The target was a HicA-like toxin from Pipefishvirus, whose sequence may be one domain of the whole protein: MSRRRGMSKECQDLIAMAENAGATVEKSKRNGHYKVYVEGRMIAVIASSASDWRSVKNTIANLRRGGLDI

The binder was a nanobody, numbered here sequentially along the chain, and the starting design was: QVQLVESGGGLVQAGGSLRLSCAASGSTSSIAAMGWYRQAPGKQRELVAAITKHGIILYADSVKGRFTLSRDNAKNTVYLQMNSLKPEDTAVYYCNVFDWEDYWGQGTQVTVSS

In silico complex, binder last:
Amino acid sequence: MSRRRGMSKECQDLIAMAENAGATVEKSKRNGHYKVYVEGRMIAVIASSASDWRSVKNTIANLRRGGLDI
Amino acid sequence: QVQLVESGGGLVQAGGSLRLSCAASGSTSSIAAMGWYRQAPGKQRELVAAITKHGIILYADSVKGRFTLSRDNAKNTVYLQMNSLKPEDTAVYYCNVFDWEDYWGQGTQVTVSS
């Protein structure tokens, strides 16, 4: 796994967390962000460069607001 | 709400070690993350280390390789092992719990003398 493919370790971990909680994650074609879906609804976006604590916290909050049990 | 009990601060010589402990109690089922911030006099509070419920860990660059955050989920407790301490690590260290919003401990003083 390349640490320099434009995706932070934190982004990778957030994606895995969302998928393990039942979401589907799709990479955006336009900007390298990751769209998180539950039952066809987009509930959050994860930036590929999410590497600071504030970004991680905001993403977790958004996933929770979208209904994921995390 | 959440109650936080911090321990482990103190005075130590440069190069020494300390271990901080923070236990959360109360309404802990929705805690998403736990960690430590620090604030030196006249400076802004800064993240030291944090761990999410699902194991995402971040460290401040200034402590990476010297500090180790670990978690006991059964006790809702995090530990910060601080090795190779430097005078610039002198600060009040605050336990932090994130559960929709931030909750803070009372703070524990860490003083590293040269």

Structures and binding effects alike came from a structure prediction model; they are presumably reasonable guesses, not measurements.

### Trial 1: Ala50Arg

The first substitution was Ala50Arg, in CDR2 of the nanobody. In the template, the small Ala50 side chain lay against target Trp53. Arginine brought a large predicted loss, and the template was kept. The model gave no dependable placement for the variant, so no new contacts can be read. A likely reason is that a long, charged side chain suited this close, nonpolar contact poorly.

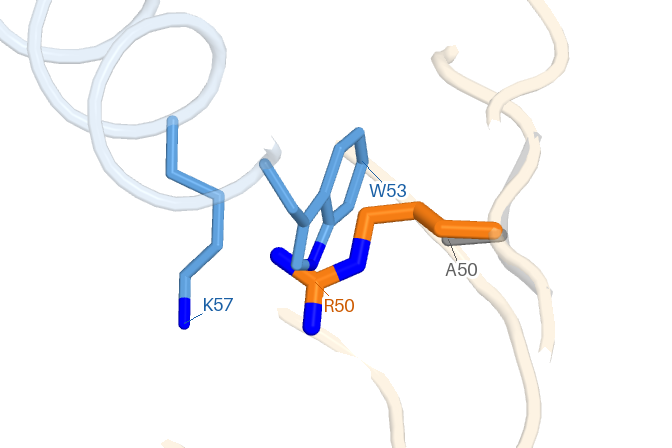
Ala50Arg near target Trp53 and Lys57, with the old side chain in gray, the new one in orange and the target's residues in blue. The close-ups each come from a single predicted structure, whose polar contacts are dashed; the discussion ignores those that don't recur across predictions.

### Trial 2: Ala50Lys + Ile56His

Two CDR2 substitutions were made together. Ala50 touched target Trp53, while Ile56 sat against Asp13 and Leu14 of the target. The pair was predicted to bind far more weakly, and the template stayed in place. Again the binding pose could not be trusted. Lysine put a charge beside Trp53 and histidine replaced a greasy side chain with a more polar one; either could have contributed, and the trial did not separate them.

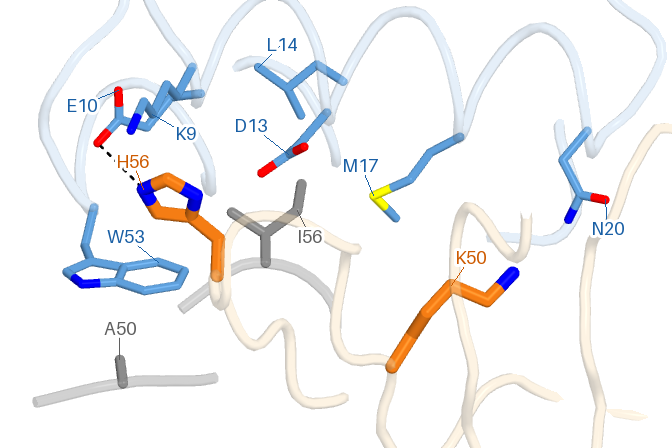
Ala50Lys and Ile56His, with target residues including Trp53, Glu10, Asp13 and Leu14.

### Trial 3: Asp99Pro

Asp99, in CDR3, formed a salt bridge with target Arg64. Proline can form none. The predicted strength was nevertheless about the same, and the template was retained. Pro99 had only marginal contact with Arg64, and binder Trp100 also lost its contact there. The salt bridge from binder Asp102 to target Lys57 disappeared, but neighboring Glu101 formed one with the same lysine, and Phe98 gained contact with target Ile60. These replacements may have offset the losses.

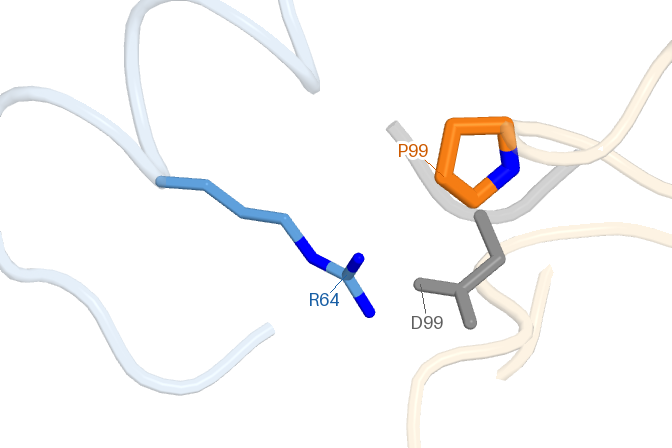
Asp99Pro beside target Arg64.

### Trial 4: Phe98Asn

Phe98, also in CDR3, rested on target Lys57. The substitution exchanged its aromatic ring for a small, polar amide. Binding was predicted to be much weaker, so the template did not change. No reliable arrangement emerged for Asn98. The probable cause was the loss of a broad nonpolar surface that asparagine could not replace.

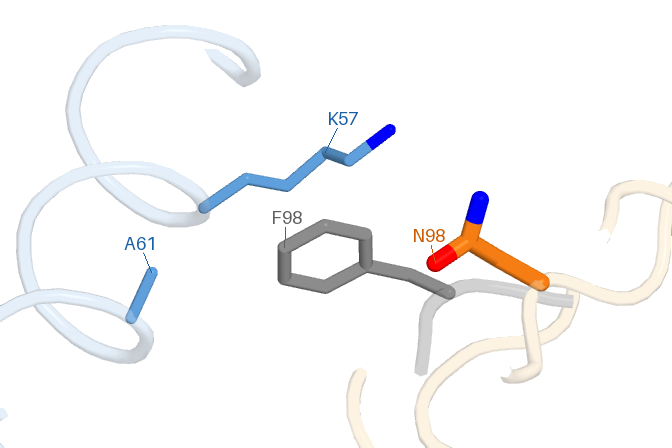
Phe98Asn near target Lys57 and Ala61.

### Trial 5: Ser30Gly + Leu58Phe

Ser30, in CDR1, made a hydrogen bond to target Arg64 through its backbone. Leu58, in CDR2, touched target Glu10, Asp52, Trp53 and Val56. The two substitutions together left predicted binding essentially unchanged, and the template was carried on. Gly30 kept the hydrogen bond, as a backbone contact can survive loss of the side chain. Phe58 kept all of leucine's contacts and added Ser51. Elsewhere, binder Lys53 gained contact with target Ile70 while Thr52 lost Ile60.

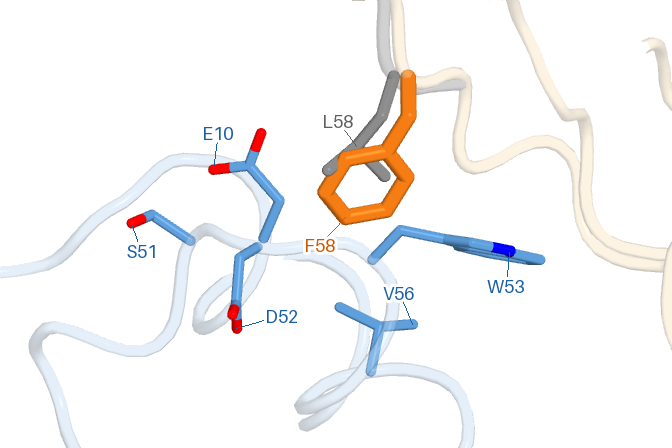
Leu58Phe among target Glu10, Ser51, Asp52, Trp53 and Val56.

### Trial 6: Leu58Met

The same CDR2 position was changed alone, from leucine to methionine. Leu58 still lay against target Glu10, Asp52, Trp53 and Val56. The outcome was a plain predicted gain, and Leu58Met became part of the template. Met58 kept its contacts with Glu10, Asp52 and Trp53 but not with Val56. The contact list therefore does not explain the gain, though methionine did preserve the nonpolar character of the site.

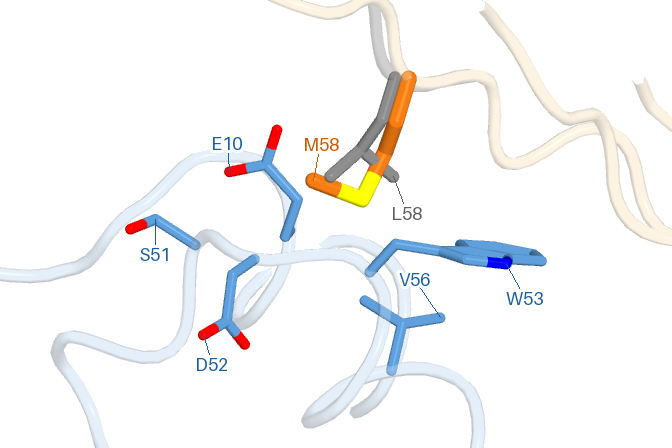
Leu58Met among target Glu10, Ser51, Asp52, Trp53 and Val56.

### Trial 7: Lys53Pro + Asp102Gln

Lys53, in CDR2, stood near target Arg64, a pairing of like charges. Asp102, in CDR3, formed a salt bridge with target Lys57. Changing both was predicted to weaken binding greatly, and the template was left as it was. The model did not settle on a credible pose. Glutamine has no charge with which to keep the salt bridge, a possible reason, but proline's share in the loss is unknown.

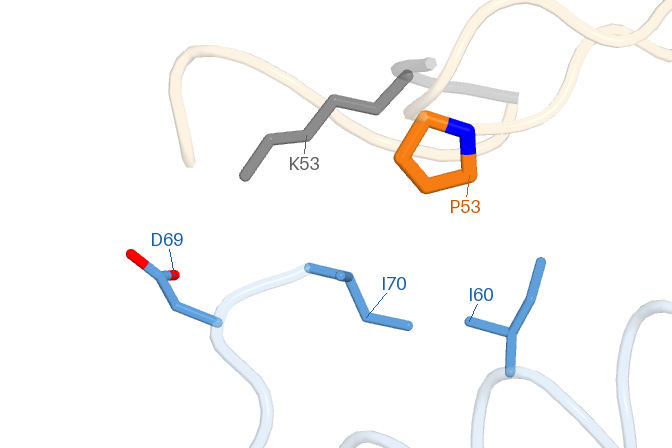
Lys53Pro near target Ile60, Asp69 and Ile70.

### Trial 8: Lys53Tyr + Phe98Glu

Here the Lys53 position received an aromatic residue, removing the like charge near target Arg64, while Phe98, resting on target Lys57, became glutamate. A large predicted loss followed, and the template was not updated. The variant's placement was too uncertain to interpret. Glutamate could in principle attract Lys57, but it lacks phenylalanine's aromatic surface, which may have mattered more. The effect of Tyr53 was not isolated.

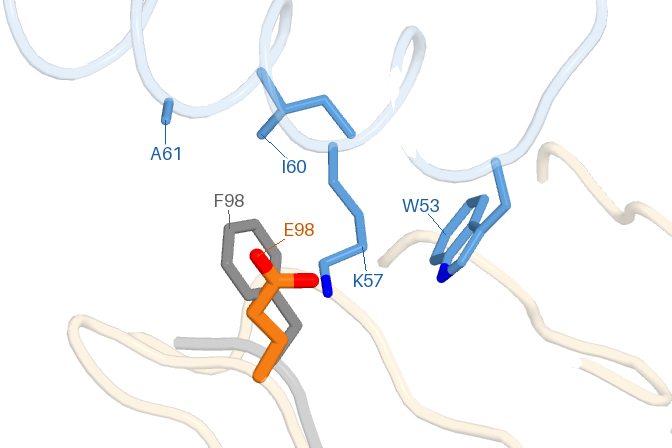
Phe98Glu near target Trp53, Lys57, Ile60 and Ala61.

### Trial 9: Ala33Tyr + His54Tyr

Ala33, in CDR1, was in contact with target Trp53, and His54, in CDR2, with target Met17 and Ile70. Both became tyrosine. This variant was predicted to bind more weakly, and the template held. Tyr33 reached Lys57 as well as Trp53, but Tyr54 kept only Met17. In CDR3, Phe98 lost Lys57, Asp99 lost its salt bridge with Arg64, and Trp100 lost Arg65. The bulk added at Ala33 may have displaced that loop, although the pair cannot be untangled.

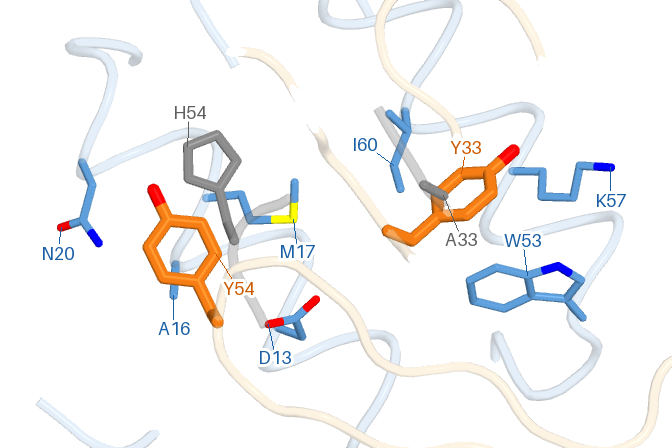
Ala33Tyr and His54Tyr, with target residues including Met17, Trp53 and Lys57.

### Trial 10: Thr52Ile + His54Asp

Thr52, in CDR2, touched target Trp53 and Ile60; nearby His54 touched Met17 and Ile70. Isoleucine and aspartate took their places. The predicted loss was large, and the template remained. No trustworthy pose was available. An acidic side chain was a poor match for the nonpolar Met17 and Ile70, which may account for some of the loss, but Thr52Ile was not tested alone.

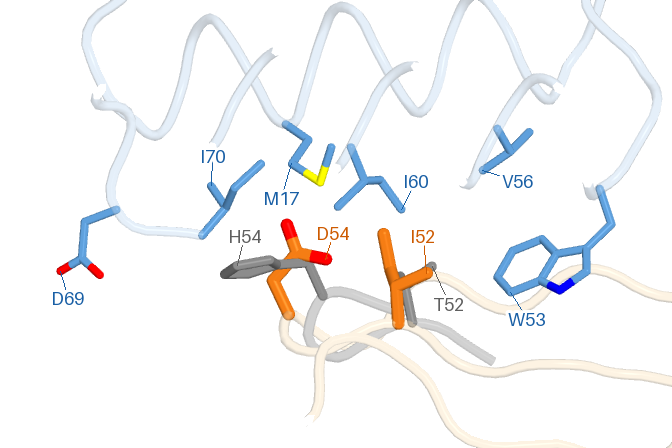
Thr52Ile and His54Asp, with target residues including Met17, Trp53, Ile60 and Ile70.

### Trial 11: Ala50Tyr + Thr52Gln

Ala50 still lay against target Trp53, and Thr52 against Trp53 and Ile60. The substitutions made both side chains larger, one aromatic and one polar. Predicted binding fell sharply, and the template was unchanged. The complex was not modelled with confidence. Excess size near Trp53 is a plausible cause, with the two contributions unresolved.

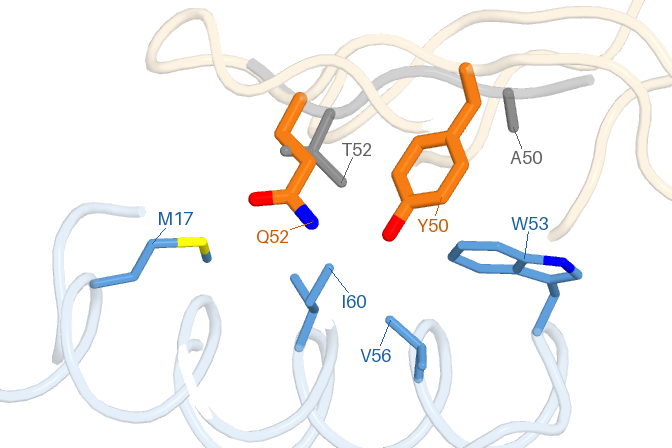
Ala50Tyr and Thr52Gln near target Met17, Trp53, Val56 and Ile60.

### Trial 12: Ala32Leu

Ala32, in CDR1, made only slight contact with target Ile60 and Arg64. Leucine offered a larger nonpolar side chain. It was predicted to weaken binding, and the template kept its alanine. Yet Leu32 did rest more fully on both Ile60 and Arg64, so the contacts do not explain the result.

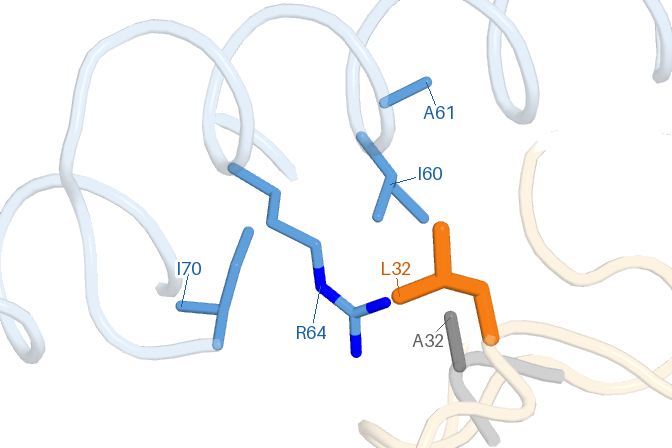
Ala32Leu near target Ile60, Ala61, Arg64 and Ile70.

### Trial 13: Met58Lys + Trp100Asn

Met58 touched target Glu10, Asp52 and Trp53, while Trp100, in CDR3, lay on target Arg64 and Arg65. Predicted binding hardly moved with both replaced, and the template was maintained. Lys58 formed a salt bridge with Glu10, hydrogen-bonded to the backbone of Ser51 and still touched Trp53. Asn100 had only weak contact with Ala61 and Arg64, and binder Tyr37 lost its hydrogen bond to Trp53. The new polar contacts may have balanced those losses.

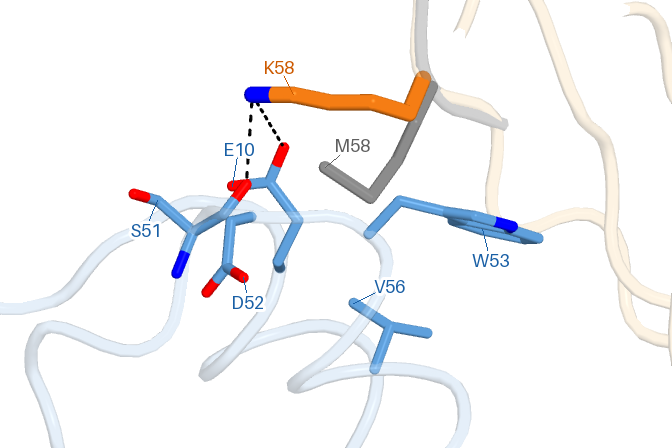
Met58Lys among target Glu10, Ser51, Asp52, Trp53 and Val56.

### Trial 14: Phe98Tyr + Trp100Leu

Both substitutions fell in CDR3, where Phe98 rested on target Lys57 and Trp100 on Arg64 and Arg65. Together they were predicted to strengthen binding, and both entered the template. Tyr98 stayed against Lys57 and added a hydrogen bond to its backbone. Leu100 touched Ala61 and Arg64. Tyrosine probably helped by keeping the ring while adding a polar group, but leucine's part was not separated.

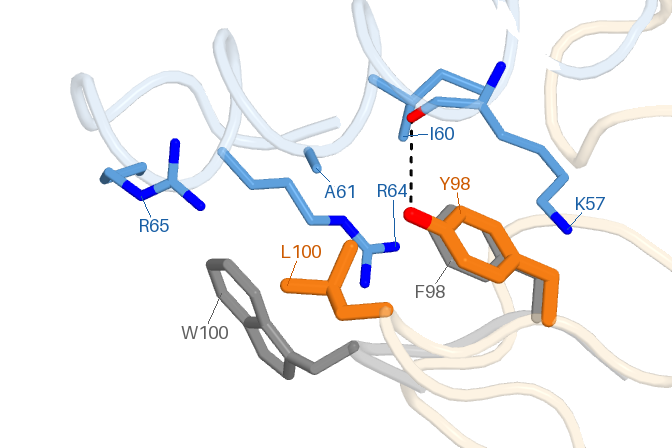
Phe98Tyr and Trp100Leu, with target residues including Lys57, Ala61, Arg64 and Arg65.

### Trial 15: Ile56His

Ile56 was in contact with target Asp13 and Leu14. Histidine was now tried there alone. The computed result was a large loss, and the template kept isoleucine. His56 hydrogen-bonded to Glu10 and Asp13 and also touched Lys9, but its contact with Leu14 was gone. Binder Thr52 lost Ile60 and His54 lost Ile70. The polar gains apparently did not repay the lost nonpolar contacts.

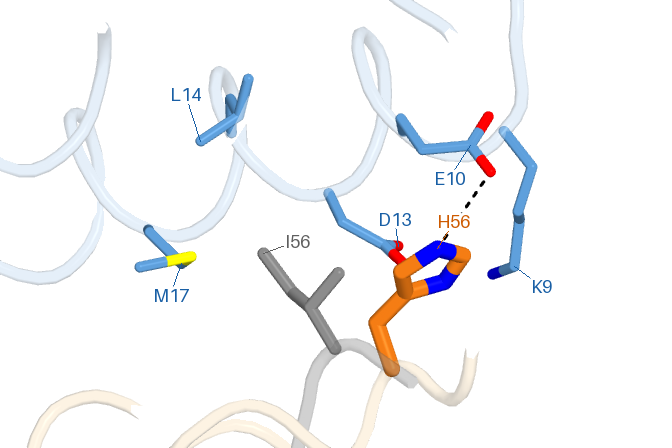
Ile56His among target Lys9, Glu10, Asp13, Leu14 and Met17.

### Trial 16: Ala32Leu + Ala50Val

Ala32 still made slight contact with target Ile60 and Arg64, and Ala50 lay against Trp53. Leucine and valine replaced them. The pair was predicted to bind more tightly, and both substitutions joined the template. Leu32 touched Ile60, Arg64 and Ile70, Val50 kept Trp53, and Met58 gained Val56. Tyr98 lost its hydrogen bond to the Lys57 backbone, and Asp99 its salt bridge with Arg64. Added nonpolar contact may have outweighed these losses. Whether Val50 or the altered CDR3 made Leu32 acceptable is unresolved.

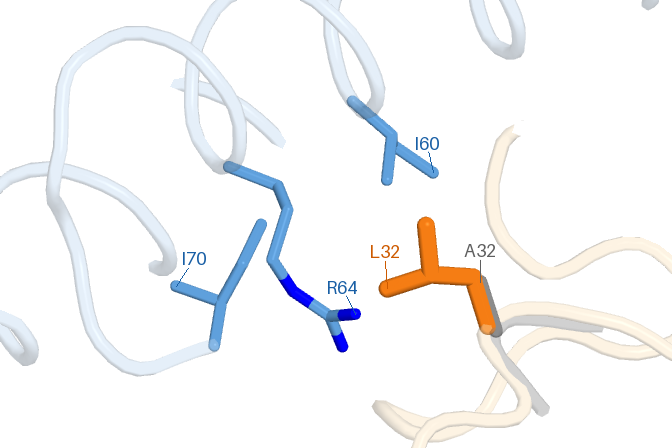
Ala32Leu near target Ile60, Arg64 and Ile70.

### Trial 17: Met58Glu

Met58 now touched target Glu10, Asp52, Trp53 and Val56. Glutamate was predicted to bind far more weakly, and the template stood. Glu58 hydrogen-bonded to the backbone of Trp53 but sat near Asp52, a like charge. The whole pose shifted: Ser30 lost its hydrogen bond to Arg64, and Leu32 lost Ile60 and Arg64, while Thr52 and His54 gained contacts with Glu10. Repulsion from the target's acidic residues is the likely reason.

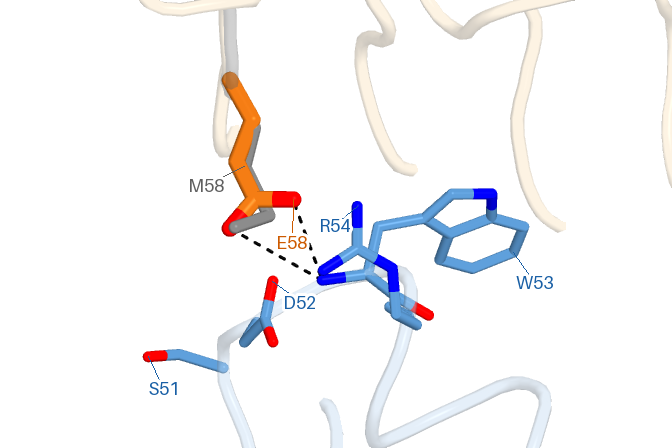
Met58Glu near target Ser51, Asp52, Trp53 and Arg54.

### The final design

The best design was the template after Trial 16, carrying Ala32Leu, Ala50Val, Leu58Met, Phe98Tyr and Trp100Leu. It was predicted to bind far more tightly than the starting design, in a confidently modelled pose: QVQLVESGGGLVQAGGSLRLSCAASGSTSSILAMGWYRQAPGKQRELVAVITKHGIIMYADSVKGRFTLSRDNAKNTVYLQMNSLKPEDTAVYYCNVYDLEDYWGQGTQVTVSS

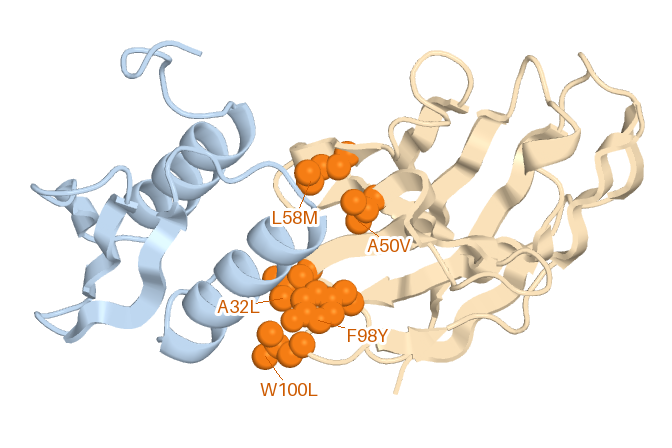
The whole final complex, with the target in pale blue, the binder in pale orange and the side chains that differ from the start as orange spheres.

### What this target wants from a binder

The predictions favor a largely nonpolar CDR2 surface around target Trp53. Position 50 should stay small and uncharged: valine was accepted, whereas every variant with arginine, lysine or tyrosine fared badly. Position 56 favors isoleucine against Leu14, and histidine failed there even alone. Position 58 suits methionine; lysine was tolerated in a pair, but glutamate should be avoided beside Glu10 and Asp52.

In CDR3, position 98 favors an aromatic side chain on Lys57, not asparagine or, with less certainty, glutamate. Position 100 looks adaptable, with leucine present in the best design. Asp102 offers a charge match to Lys57, though its value was not isolated, and the Asp99 salt bridge appears dispensable. In CDR1, leucine at position 32 is favored only in the later context. Changes at Thr52, Lys53 and His54 appeared only in losing pairs, so keeping those residues is the cautious choice, not a proven need.